Biochemist: The target is a DUF4123 domain-containing protein from Morganellaceae.

Target sequence: MNISINWQQWLTTPDKPPVFFMLNSLAEPNPIGRFYKNDWVEQAFPLYSGTPMDHLLAQSPWLVQPRSGYLSVIGHLLDSKTLSDNSWGWAYRSEDLWTQQLNHWRSRQQVILQEKQVLLRSMDPRILSQLLPAMIISDWSAFLTPVSELMIDTSDPQIYSRPENCGQGGNERLFVLDSHLSYAWHHSDYALKGKAFVISSHLWENHGELAEKLNESEGRLVERIINWLKARLENGDNISNLTSEDYLQTFNEQYPTTESHDG

Starting nanobody, numbered sequentially along the chain: QVQLVESGGGLVQPGGSLRLSCVASGFTISDSVMNWFRQAPGKEREFVAGVISFINDPYYADSVKGRFTVSRDDAKNTVYLQMNSLKPEDTGVYYCKRAALGPLPDLWGQGTQVTVSS

Here is the predicted structure of the unmutated complex.
């Protein structure tokens, strides 16, 4: 059930645990600077600092605890869409100590996907919002350990609450994006568009004449690739390893690659 | 001892320039978030400019964008505020601040007076 509640209402709900923000420093405008500019920061820390990702500090998510006296003003700013980039971040409530939350989130920047260690940019609500509906109790316990309630807004504000029988998590093992989460991700429109853009970019780079031809017909090249990916998913195929070369095998008989090109 | 000491204030004509300095002791500004605030008589303290030093990410109040620049000299452990095209409404006491980061709370300097008057 979607709850129609705005940021100001959620942030100022009485008798709730403290609020924390997960902010995306790559959003434009940069939300971290906005928080400091308005003197809203009680505590803040870039999650990549002091980790193997220290060389990426400019891209780091930040954990921020706002000063409680500013929650209404912060809510008004968020509702006014002053942070116009919808990747700016999200917020949650927690009763955990700052250091417990900080250590947890630092341990959850890299995850296991299909047996490989990858960087998960979970501060981006466009990514996290695709995973949240598919999370089961053990996922919440292991990945959202400190979170009692989470507010996330890509196009509509959504609230997610900690399951009542959720046990305590927090261990040293990397979080595993298991098959149910990877399935939810790959079937999401956001992930499909992203995959299709990568494949399209490779086609433009390596097969520009064919890419132009396919893009000039009815339907855009990216839309053609999205539909192809959807068809593969409907057949039960794993799309995570598909490439532009796999797409070309589908159409090489109809659109042969030109052997030479006058520049 | 952990402290911030501002200097470089003074009396200047409208359209003139000043450079404020903020010298830090007991901590390293290159690891910090550093802000400038100002306060006119009878008014609340307001934000002017700041920088997340370790990623060199400056940010400014709308009223000073294009006129003021934050810079640093890490060897001297000093933050500067270059103020150009000064206006009478820029008059006030300017404070340097190390903003909260990790376990460290806000730290304020004692301020330096800037007066823009003909």
């Amino acid at each position: 059930m979607n709850i129609s509640i705005n940021w100001q209402q959620w942030l100022t709900t009485p008798d709730k645990p403290p609020v924390f923000f997960m902010l995306n420093s790559l959003a434009e405008p940069n939300p971290i600077g906005r928080f400091y500019k308005n003197d809203w920061v009680e505590q803040a820390f870039p999650l990549y600092s002091g980790t193997p990702m220290d060389h990426l500090l400019a891209q780091s998510p930040w954990l921020v605890q706002p000063r409680s006296g500013y929650l209404s003003v912060i809510g008004h700013l968020l509702d006014s869409k002053t942070l116009s980039d919808n990747s700016w971040g999200w917020a949650y409530r927690s009763e955990d100590l700052w250091t417990q939350q900080l250590n947890h989130w630092r341990s959850r920047q890299q995850v296991i996907l299909q047996e490989k260690q990858v960087l998960l940019r979970s501060m981006d609500p466009r990514i996290l919002s695709q995973l949240l509906p598919a999370m089961i109790i053990s996922d919440w316990s292991a990945f959202l350990t400190p979170v009692s309630e989470l507010m996330i807004d890509t196009s509509d504000p959504q609230i997610y609450s900690r399951p009542e029988n959720c046990g305590q998590g927090g261990n040293e093992r990397l979080f595993v994006l298991d098959s149910h989460l990877s399935y939810a991700w790959h079937h999401s429109d956001y992930a499909l568009k992203g995959k299709a853009f990568v494949i399209s970019s490779h086609l433009w780079e390596n097969h520009g004449e064919l890419a132009e031809k396919l893009n000039e017909s009815e339907g855009r090249l990216v839309e053609r690739i999205i539909n192809w990916l959807k068809a593969r998913l409907e057949n039960g195929d794993n799309i995570s390893n598909l490439t532009s070369e796999d797409y070309l095998q589908t159409f090489n008989e109809q659109y042969p690659t030109t052997e030479s090109h006058d520049g | 001892q952990v402290q911030l000491v501002e200097s470089g204030g003074g009396l200047v004509q409208p359209g003139g320039s000043l450079r404020l300095s903020c010298v830090a002791s007991g901590f390293t500004i290159s690891d910090s978030v550093m802000n400038w605030f100002r306060q006119a008589p009878g008014k609340e303290r307001e934000f002017v400019a700041g920088v997340i030093s370790f990623i060199n990410d400056p940010y400014y109040a709308d009223s000073v964008k294009g006129r003021f620049t934050v810079s640093r000299d890490d060897a001297k452990n000093t933050v500067y505020l270059q103020m150009n095209s000064l206006k009478p409404e820029d008059t006030g006491v300017y404070y340097c601040k190390r903003a909260a980061l990790g376990p460290l709370p806000d730290l304020w300097g004692q301020g330096t007076q800037v007066t823009v008057s003909s």

Structural biologist: The structures and binding effects here may be plausible, but all are computed, not measured.

Biochemist: What do Phe54Ile and Ala100Pro do to the nanobody?

Structural biologist: They are predicted to be advantageous, and this candidate becomes the baseline. In CDR2, Ile54 keeps the phenylalanine's contacts with target Pro46 and Trp62 and adds Leu57. In CDR3, Pro100 retains the backbone hydrogen bond to target Tyr36, while its ring reaches Val41 and Glu42. Nanobody Ile52 also gains contact with Tyr36. Closer packing may explain the gain, though neither edit is isolated.

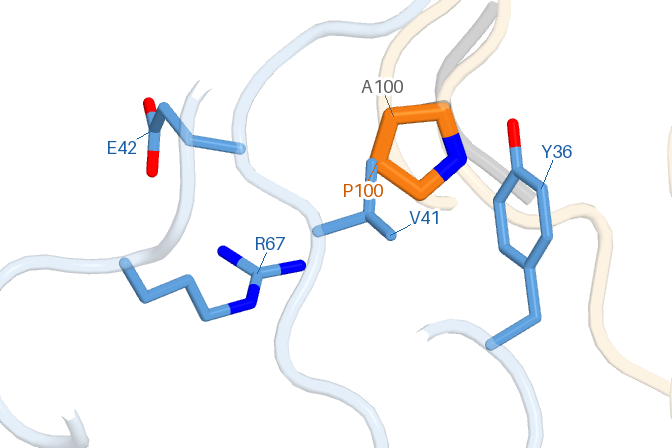
Ala100Pro beside target Tyr36, Val41, Glu42 and Arg67, with the old side chain gray, the new one orange and target residues blue. Each close-up shows one of several predicted models, with close polar atoms joined by dashes; a bond that most other predictions lack is treated as absent in the text.

Biochemist: What about Ile55Leu with Gly102Ser?

Structural biologist: This pair is predicted to be advantageous and joins the baseline. Leu55 stays against target Ala58 and trades Leu57 for Trp62. Ser102 keeps glycine's backbone hydrogen bond to Ala44, on a target strand, and adds packing against Phe45 and Trp98, plus a hydrogen bond to the latter. Nanobody Leu101 now meets Ala44 too.

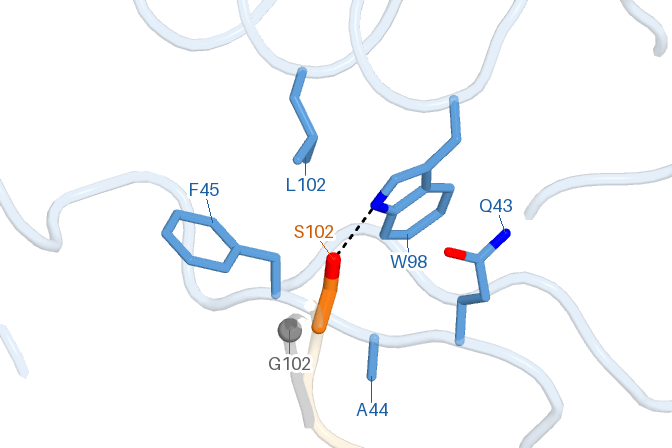
Gly102Ser with target Ala44, Phe45 and Trp98.

Biochemist: Suppose Pro100Ala and Ser102Gly restore the original CDR3.

Structural biologist: That is predicted to be damaging, so the baseline stands. The backbone hydrogen bonds survive, but the side-chain contacts with target Val41, Glu42, Phe45 and Trp98 disappear. At least one of the replaced side chains evidently contributes.

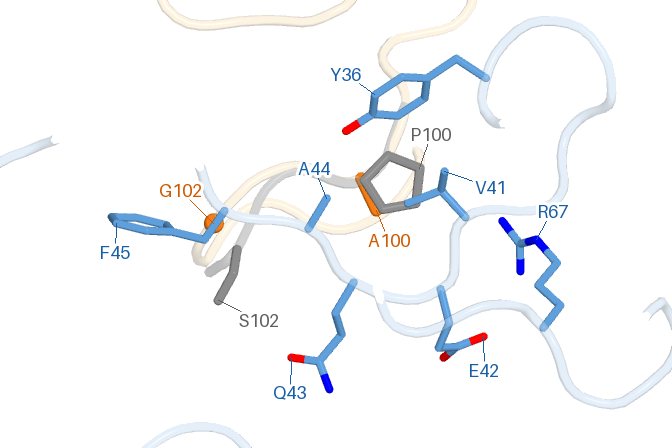
Pro100Ala and Ser102Gly near target Tyr36, Val41, Glu42, Ala44 and Phe45.

Biochemist: How do Val33Pro and Asp106Glu fare?

Structural biologist: They are predicted to be tolerated, with no real gain, and are not kept. In CDR1, proline rests on target Tyr36 as valine does. Glu106 preserves CDR3's salt bridge to target Arg67 but lies near the similarly charged Asp39. CDR2 loses some contacts and gains another, with little net effect.

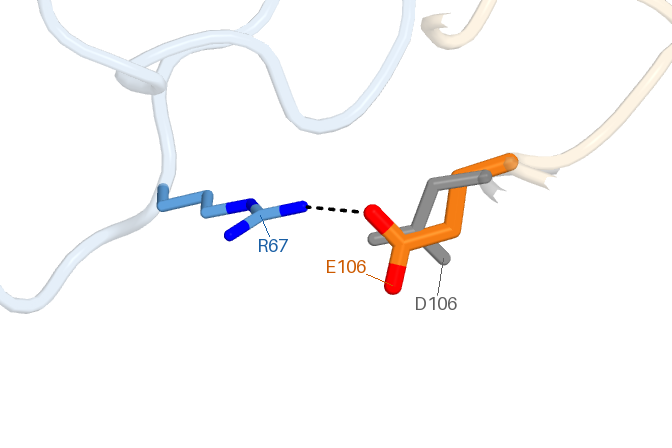
Asp106Glu beside target Arg67.

Biochemist: And Leu55Tyr with Ser102Leu?

Structural biologist: The combination is predicted to be damaging and is dropped. Tyr55 reaches target Ser25 and replaces packing on Trp62 with a hydrogen bond. Leu102 still touches target Trp98 but loses serine's hydrogen bond to it and the Phe45 contact. Nanobody Asp57 also loses its hydrogen bond to target Asn30, while nanobody Asn35 gains one to Tyr36's backbone.

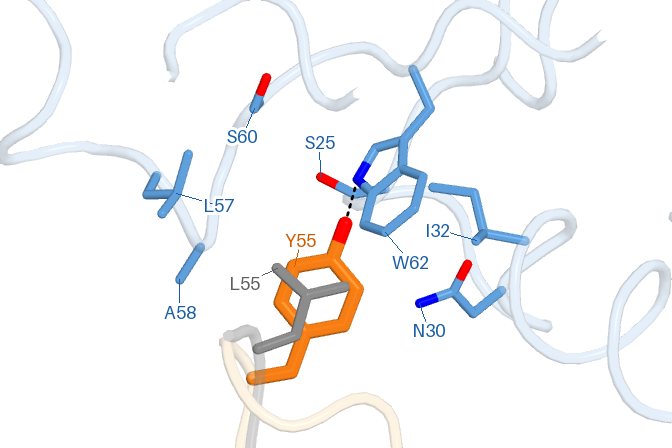
Leu55Tyr among target Ser25, Ala58 and Trp62.

Biochemist: What if Ser102Leu comes with Leu55Met?

Structural biologist: This too is predicted to be damaging, leaving the baseline unchanged. Met55 touches target Ser25 and Ala58 but leaves Trp62, and Leu102 gives up the same contacts as before. Both candidates carry Leu102 and lose position 55's packing on Trp62, so either could be responsible.

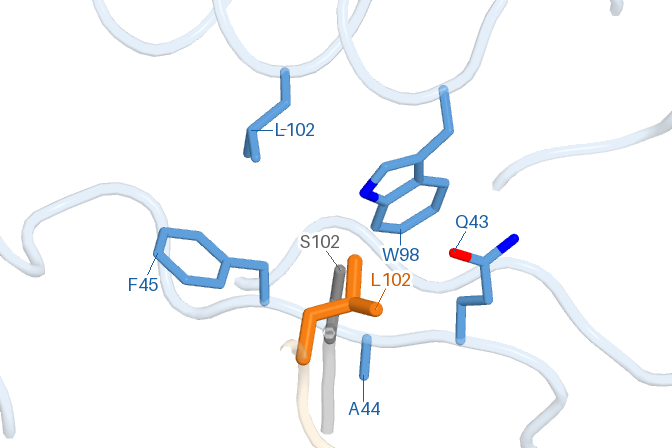
Ser102Leu with target Ala44, Phe45 and Trp98.

Biochemist: How does Ile52Val with Ser102Asn compare?

Structural biologist: It is predicted to be tolerated, about level with the baseline, which stays. The shorter Val52 in CDR2 keeps target Trp62 but loses Ile32 and Tyr36, while nanobody Leu55 picks up Ile32. Asn102 leaves target Phe45 and hydrogen-bonds to Gln43 instead of Trp98. These exchanges may roughly cancel.

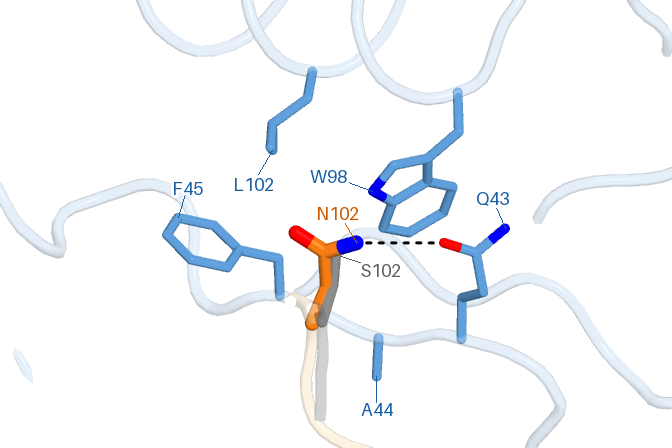
Ser102Asn near target Gln43, Phe45 and Trp98.

Biochemist: What happens with Tyr59Trp and Pro100Thr?

Structural biologist: They are predicted to be damaging and are set aside. Tyr59, in CDR2, lies along a target helix at Gly33, Tyr36 and Lys37, whereas the bulkier tryptophan keeps only Gly33. Thr100 still meets target Tyr36 and Val41 but swaps packing on Glu42 for a hydrogen bond to its backbone. A poorer fit along the helix is one possible cause.

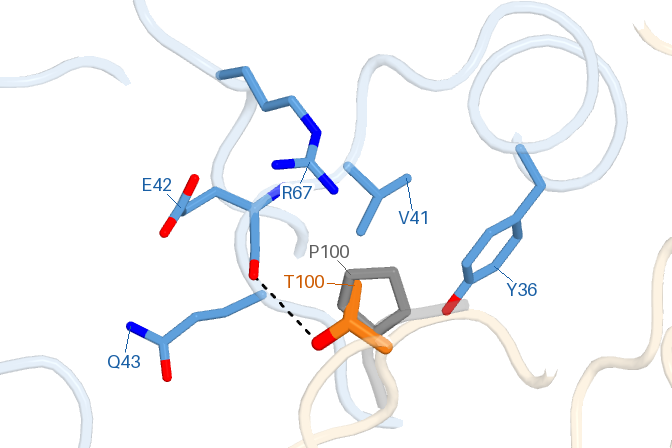
Pro100Thr with target Tyr36, Val41 and Glu42.

Biochemist: What of Asp57Tyr and Pro58Ile in CDR2?

Structural biologist: Together they are predicted to be advantageous, giving a new baseline. Asp57's hydrogen bond to target Asn30 gives way to tyrosine packing against Asn30 and Gly33. Having no side chain, glycine can leave room for a ring on a helix surface. Neither residue at nanobody position 58 makes lasting contact with the target, though removing proline could alter the loop's shape.

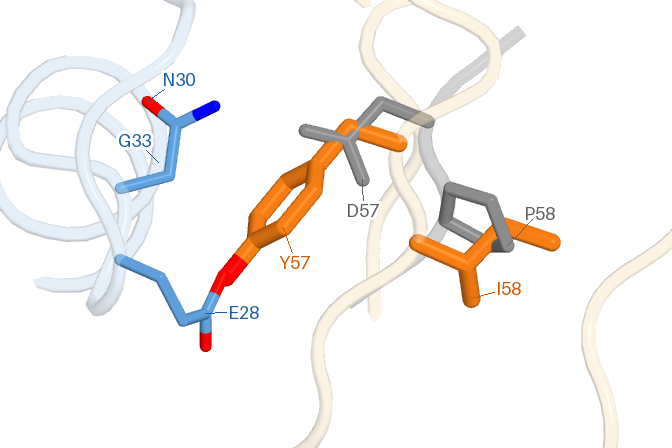
Asp57Tyr and Pro58Ile near target Glu28, Asn30 and Gly33.

Biochemist: And Ile52Leu with Tyr59Asn?

Structural biologist: They are predicted to be severely damaging and are discarded. No reliable binding arrangement emerges, so I cannot describe new contacts. In the baseline, Ile52 meets target Ile32, Tyr36 and Trp62, and Tyr59 covers Tyr36 and Lys37. Reshaping one side chain while shrinking the other may undermine the packing around Tyr36.

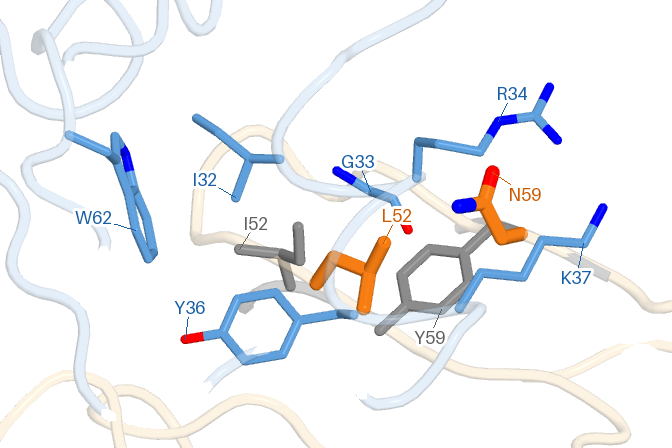
Ile52Leu and Tyr59Asn overlaid on the baseline's pose, near target Ile32, Tyr36, Lys37 and Trp62.

Biochemist: What do Ile54Met and Leu101Met do?

Structural biologist: The methionines are predicted to be tolerated but offer no improvement, so neither is kept. Both stay on target Trp62. Position 54 shifts from target Pro46 to Leu57, and position 101 from Ala44 to Pro46, while nanobody Pro100 loses target Glu42. This hydrophobic patch seems to accept different nonpolar shapes.

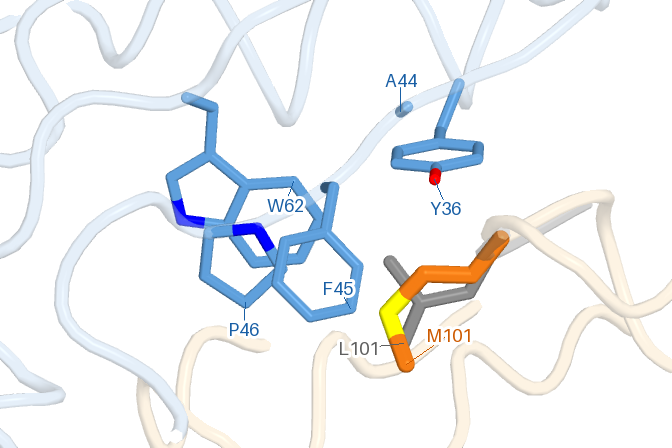
Leu101Met with target Ala44, Pro46 and Trp62.

Biochemist: How about Ile54Val with Ser102Asp?

Structural biologist: The pair is predicted to be tolerated, and the baseline holds. Val54 keeps target Trp62 and exchanges Pro46 for Leu57. Asp102 retains the Ala44 backbone bond and Trp98 packing, but loses Phe45 and the hydrogen bond to Trp98. Serine's hydrogen bond therefore looks dispensable.

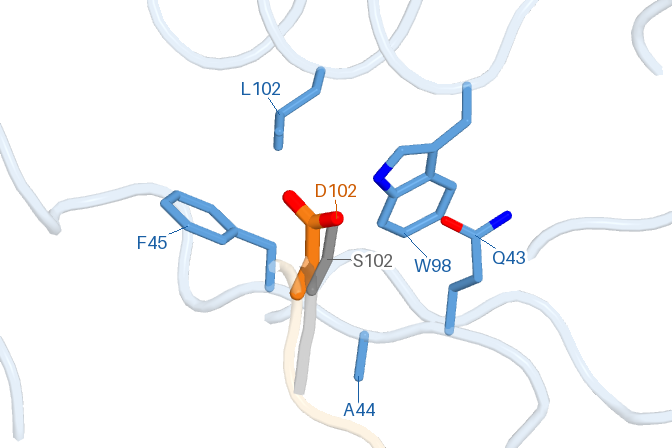
Ser102Asp beside target Ala44, Phe45 and Trp98.

Biochemist: What if Tyr59Asn accompanies Pro100Asp?

Structural biologist: That is predicted to be highly damaging and is rejected, with no dependable model of the complex. The edits remove tyrosine's ring from target Tyr36 and Lys37, and put a negative charge where proline meets Val41 and the acidic Glu42. Tyr59Asn features in both collapses so far, which makes it suspect, but it never appears alone.

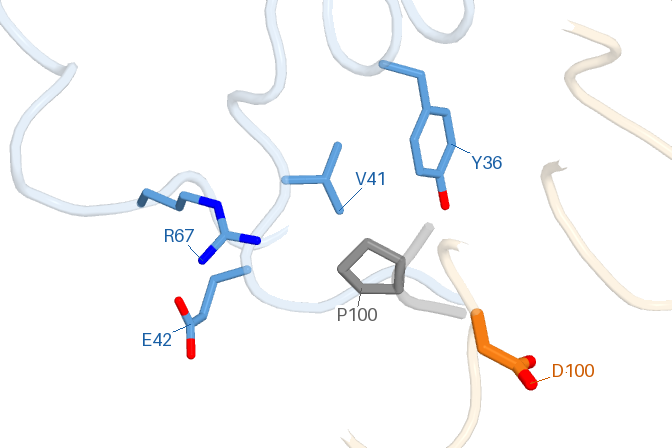
Pro100Asp overlaid on the baseline's pose, near target Tyr36, Val41 and Glu42.

Biochemist: And Ile52Glu with Leu101Ile?

Structural biologist: This candidate is predicted to be strongly damaging and is not adopted. Glu52 keeps target Trp62 but loses Ile32 and Tyr36, and Ile101 shifts from Ala44 to Pro46 while staying on Trp62. Nanobody Ile54, Leu55 and Tyr59 also shed contacts. Since Val52 gives up the same partners harmlessly, the likelier problem is a charge in hydrophobic surroundings.

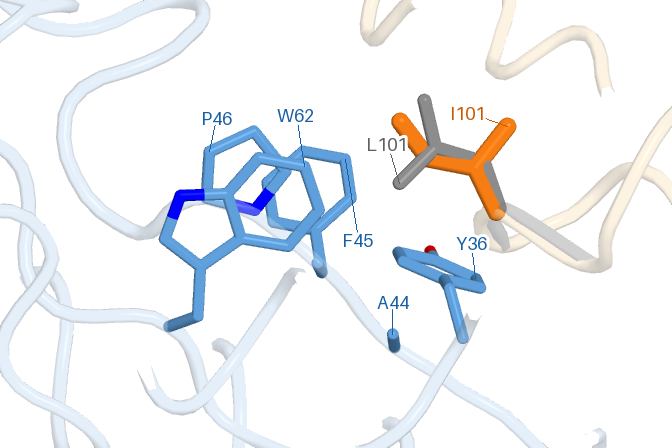
Leu101Ile with target Ala44, Pro46 and Trp62.

Biochemist: What about Leu101Ile with Ser102Gly?

Structural biologist: Here the edits are predicted to be tolerated, without displacing the baseline. Ile101 makes the same shift, and Gly102 keeps only the backbone bond to target Ala44. That points toward Glu52 as the previous candidate's problem. It also suggests that losing Pro100 matters more in the earlier CDR3 reversal, although the backgrounds differ.

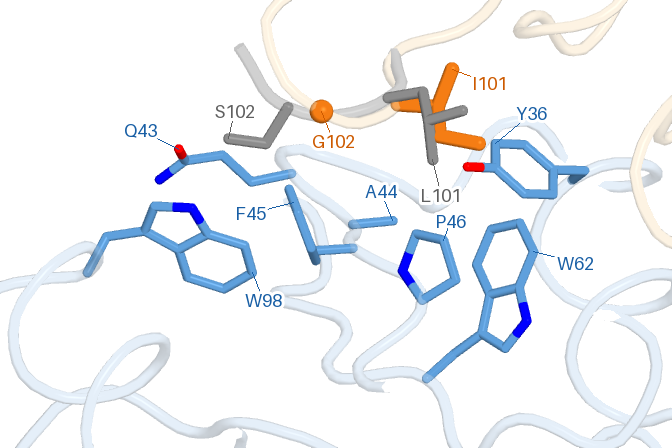
Leu101Ile and Ser102Gly near target Ala44, Phe45, Pro46, Trp62 and Trp98.

Biochemist: How do Lys97Gly and Leu101Phe fare in CDR3?

Structural biologist: They are predicted to be very damaging and are left out. No trustworthy placement on the target emerges. Glycine cannot make Lys97's salt bridge to target Asp39 and may loosen the loop's base, while phenylalanine may crowd leucine's place against Ala44 and Trp62. I cannot separate those effects.

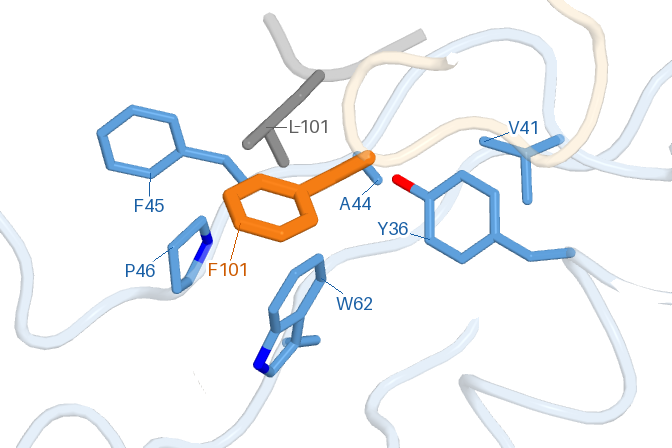
Leu101Phe overlaid on the baseline's pose, near target Ala44, Pro46 and Trp62.

Biochemist: And Ser102Phe with Asp106Phe?

Structural biologist: They are predicted to be tolerated, with no net benefit, so the baseline remains. Phe102 keeps the Ala44 backbone bond, loses the hydrogen bond to Trp98, and spreads across target Phe45, Trp98, Thr99 and Leu102. Phe106 forfeits the Arg67 salt bridge and finds no stable partner. Either added packing offsets that loss, or neither matters much.

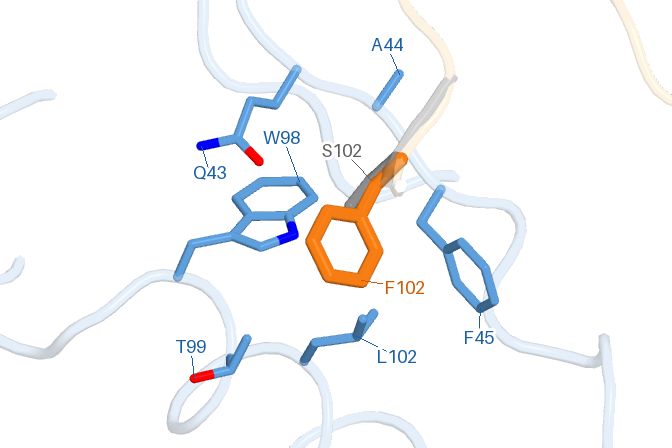
Ser102Phe with target Phe45, Trp98, Thr99 and Leu102.

Biochemist: Which design comes out best overall?

Structural biologist: The baseline carrying Phe54Ile, Ile55Leu, Asp57Tyr, Pro58Ile, Ala100Pro and Gly102Ser. It is predicted to be far better than the starting nanobody, with a confidently modelled interface.

Its sequence is: QVQLVESGGGLVQPGGSLRLSCVASGFTISDSVMNWFRQAPGKEREFVAGVISILNYIYYADSVKGRFTVSRDDAKNTVYLQMNSLKPEDTGVYYCKRAPLSPLPDLWGQGTQVTVSS

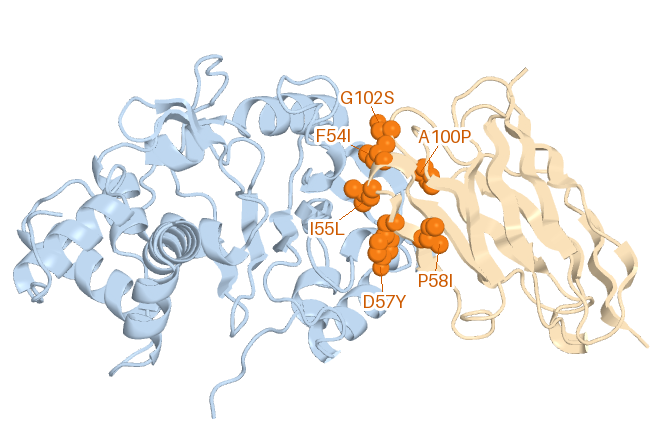
The whole final complex, with the target pale blue, the nanobody pale orange and side chains that differ from the start as orange spheres.

Biochemist: What does this target want from a binder?

Structural biologist: The predictions favor nonpolar coverage of target Trp62 and the helix bearing Tyr36. Around Trp62, that means aliphatic side chains at nanobody positions 52, 54, 55 and 101, with some freedom of shape at 54 and 101. Along the helix they favor tyrosines at 57 and 59, backed by framework Phe47 and Tyr60 at target Lys37.

In CDR3, they favor Pro100 against target Val41 and Glu42, backbone hydrogen bonds to Tyr36 and Ala44, and keeping Lys97 opposite Asp39. Serine suits nanobody position 102, though several alternatives are tolerated, and Asp106's salt bridge appears negotiable.

They argue against acidic residues at 52 or 100, replacing Tyr59, tyrosine or methionine at 55 alongside leucine at 102, and losing Lys97 while enlarging Leu101. All these preferences come from paired edits, so each residue's share remains an inference.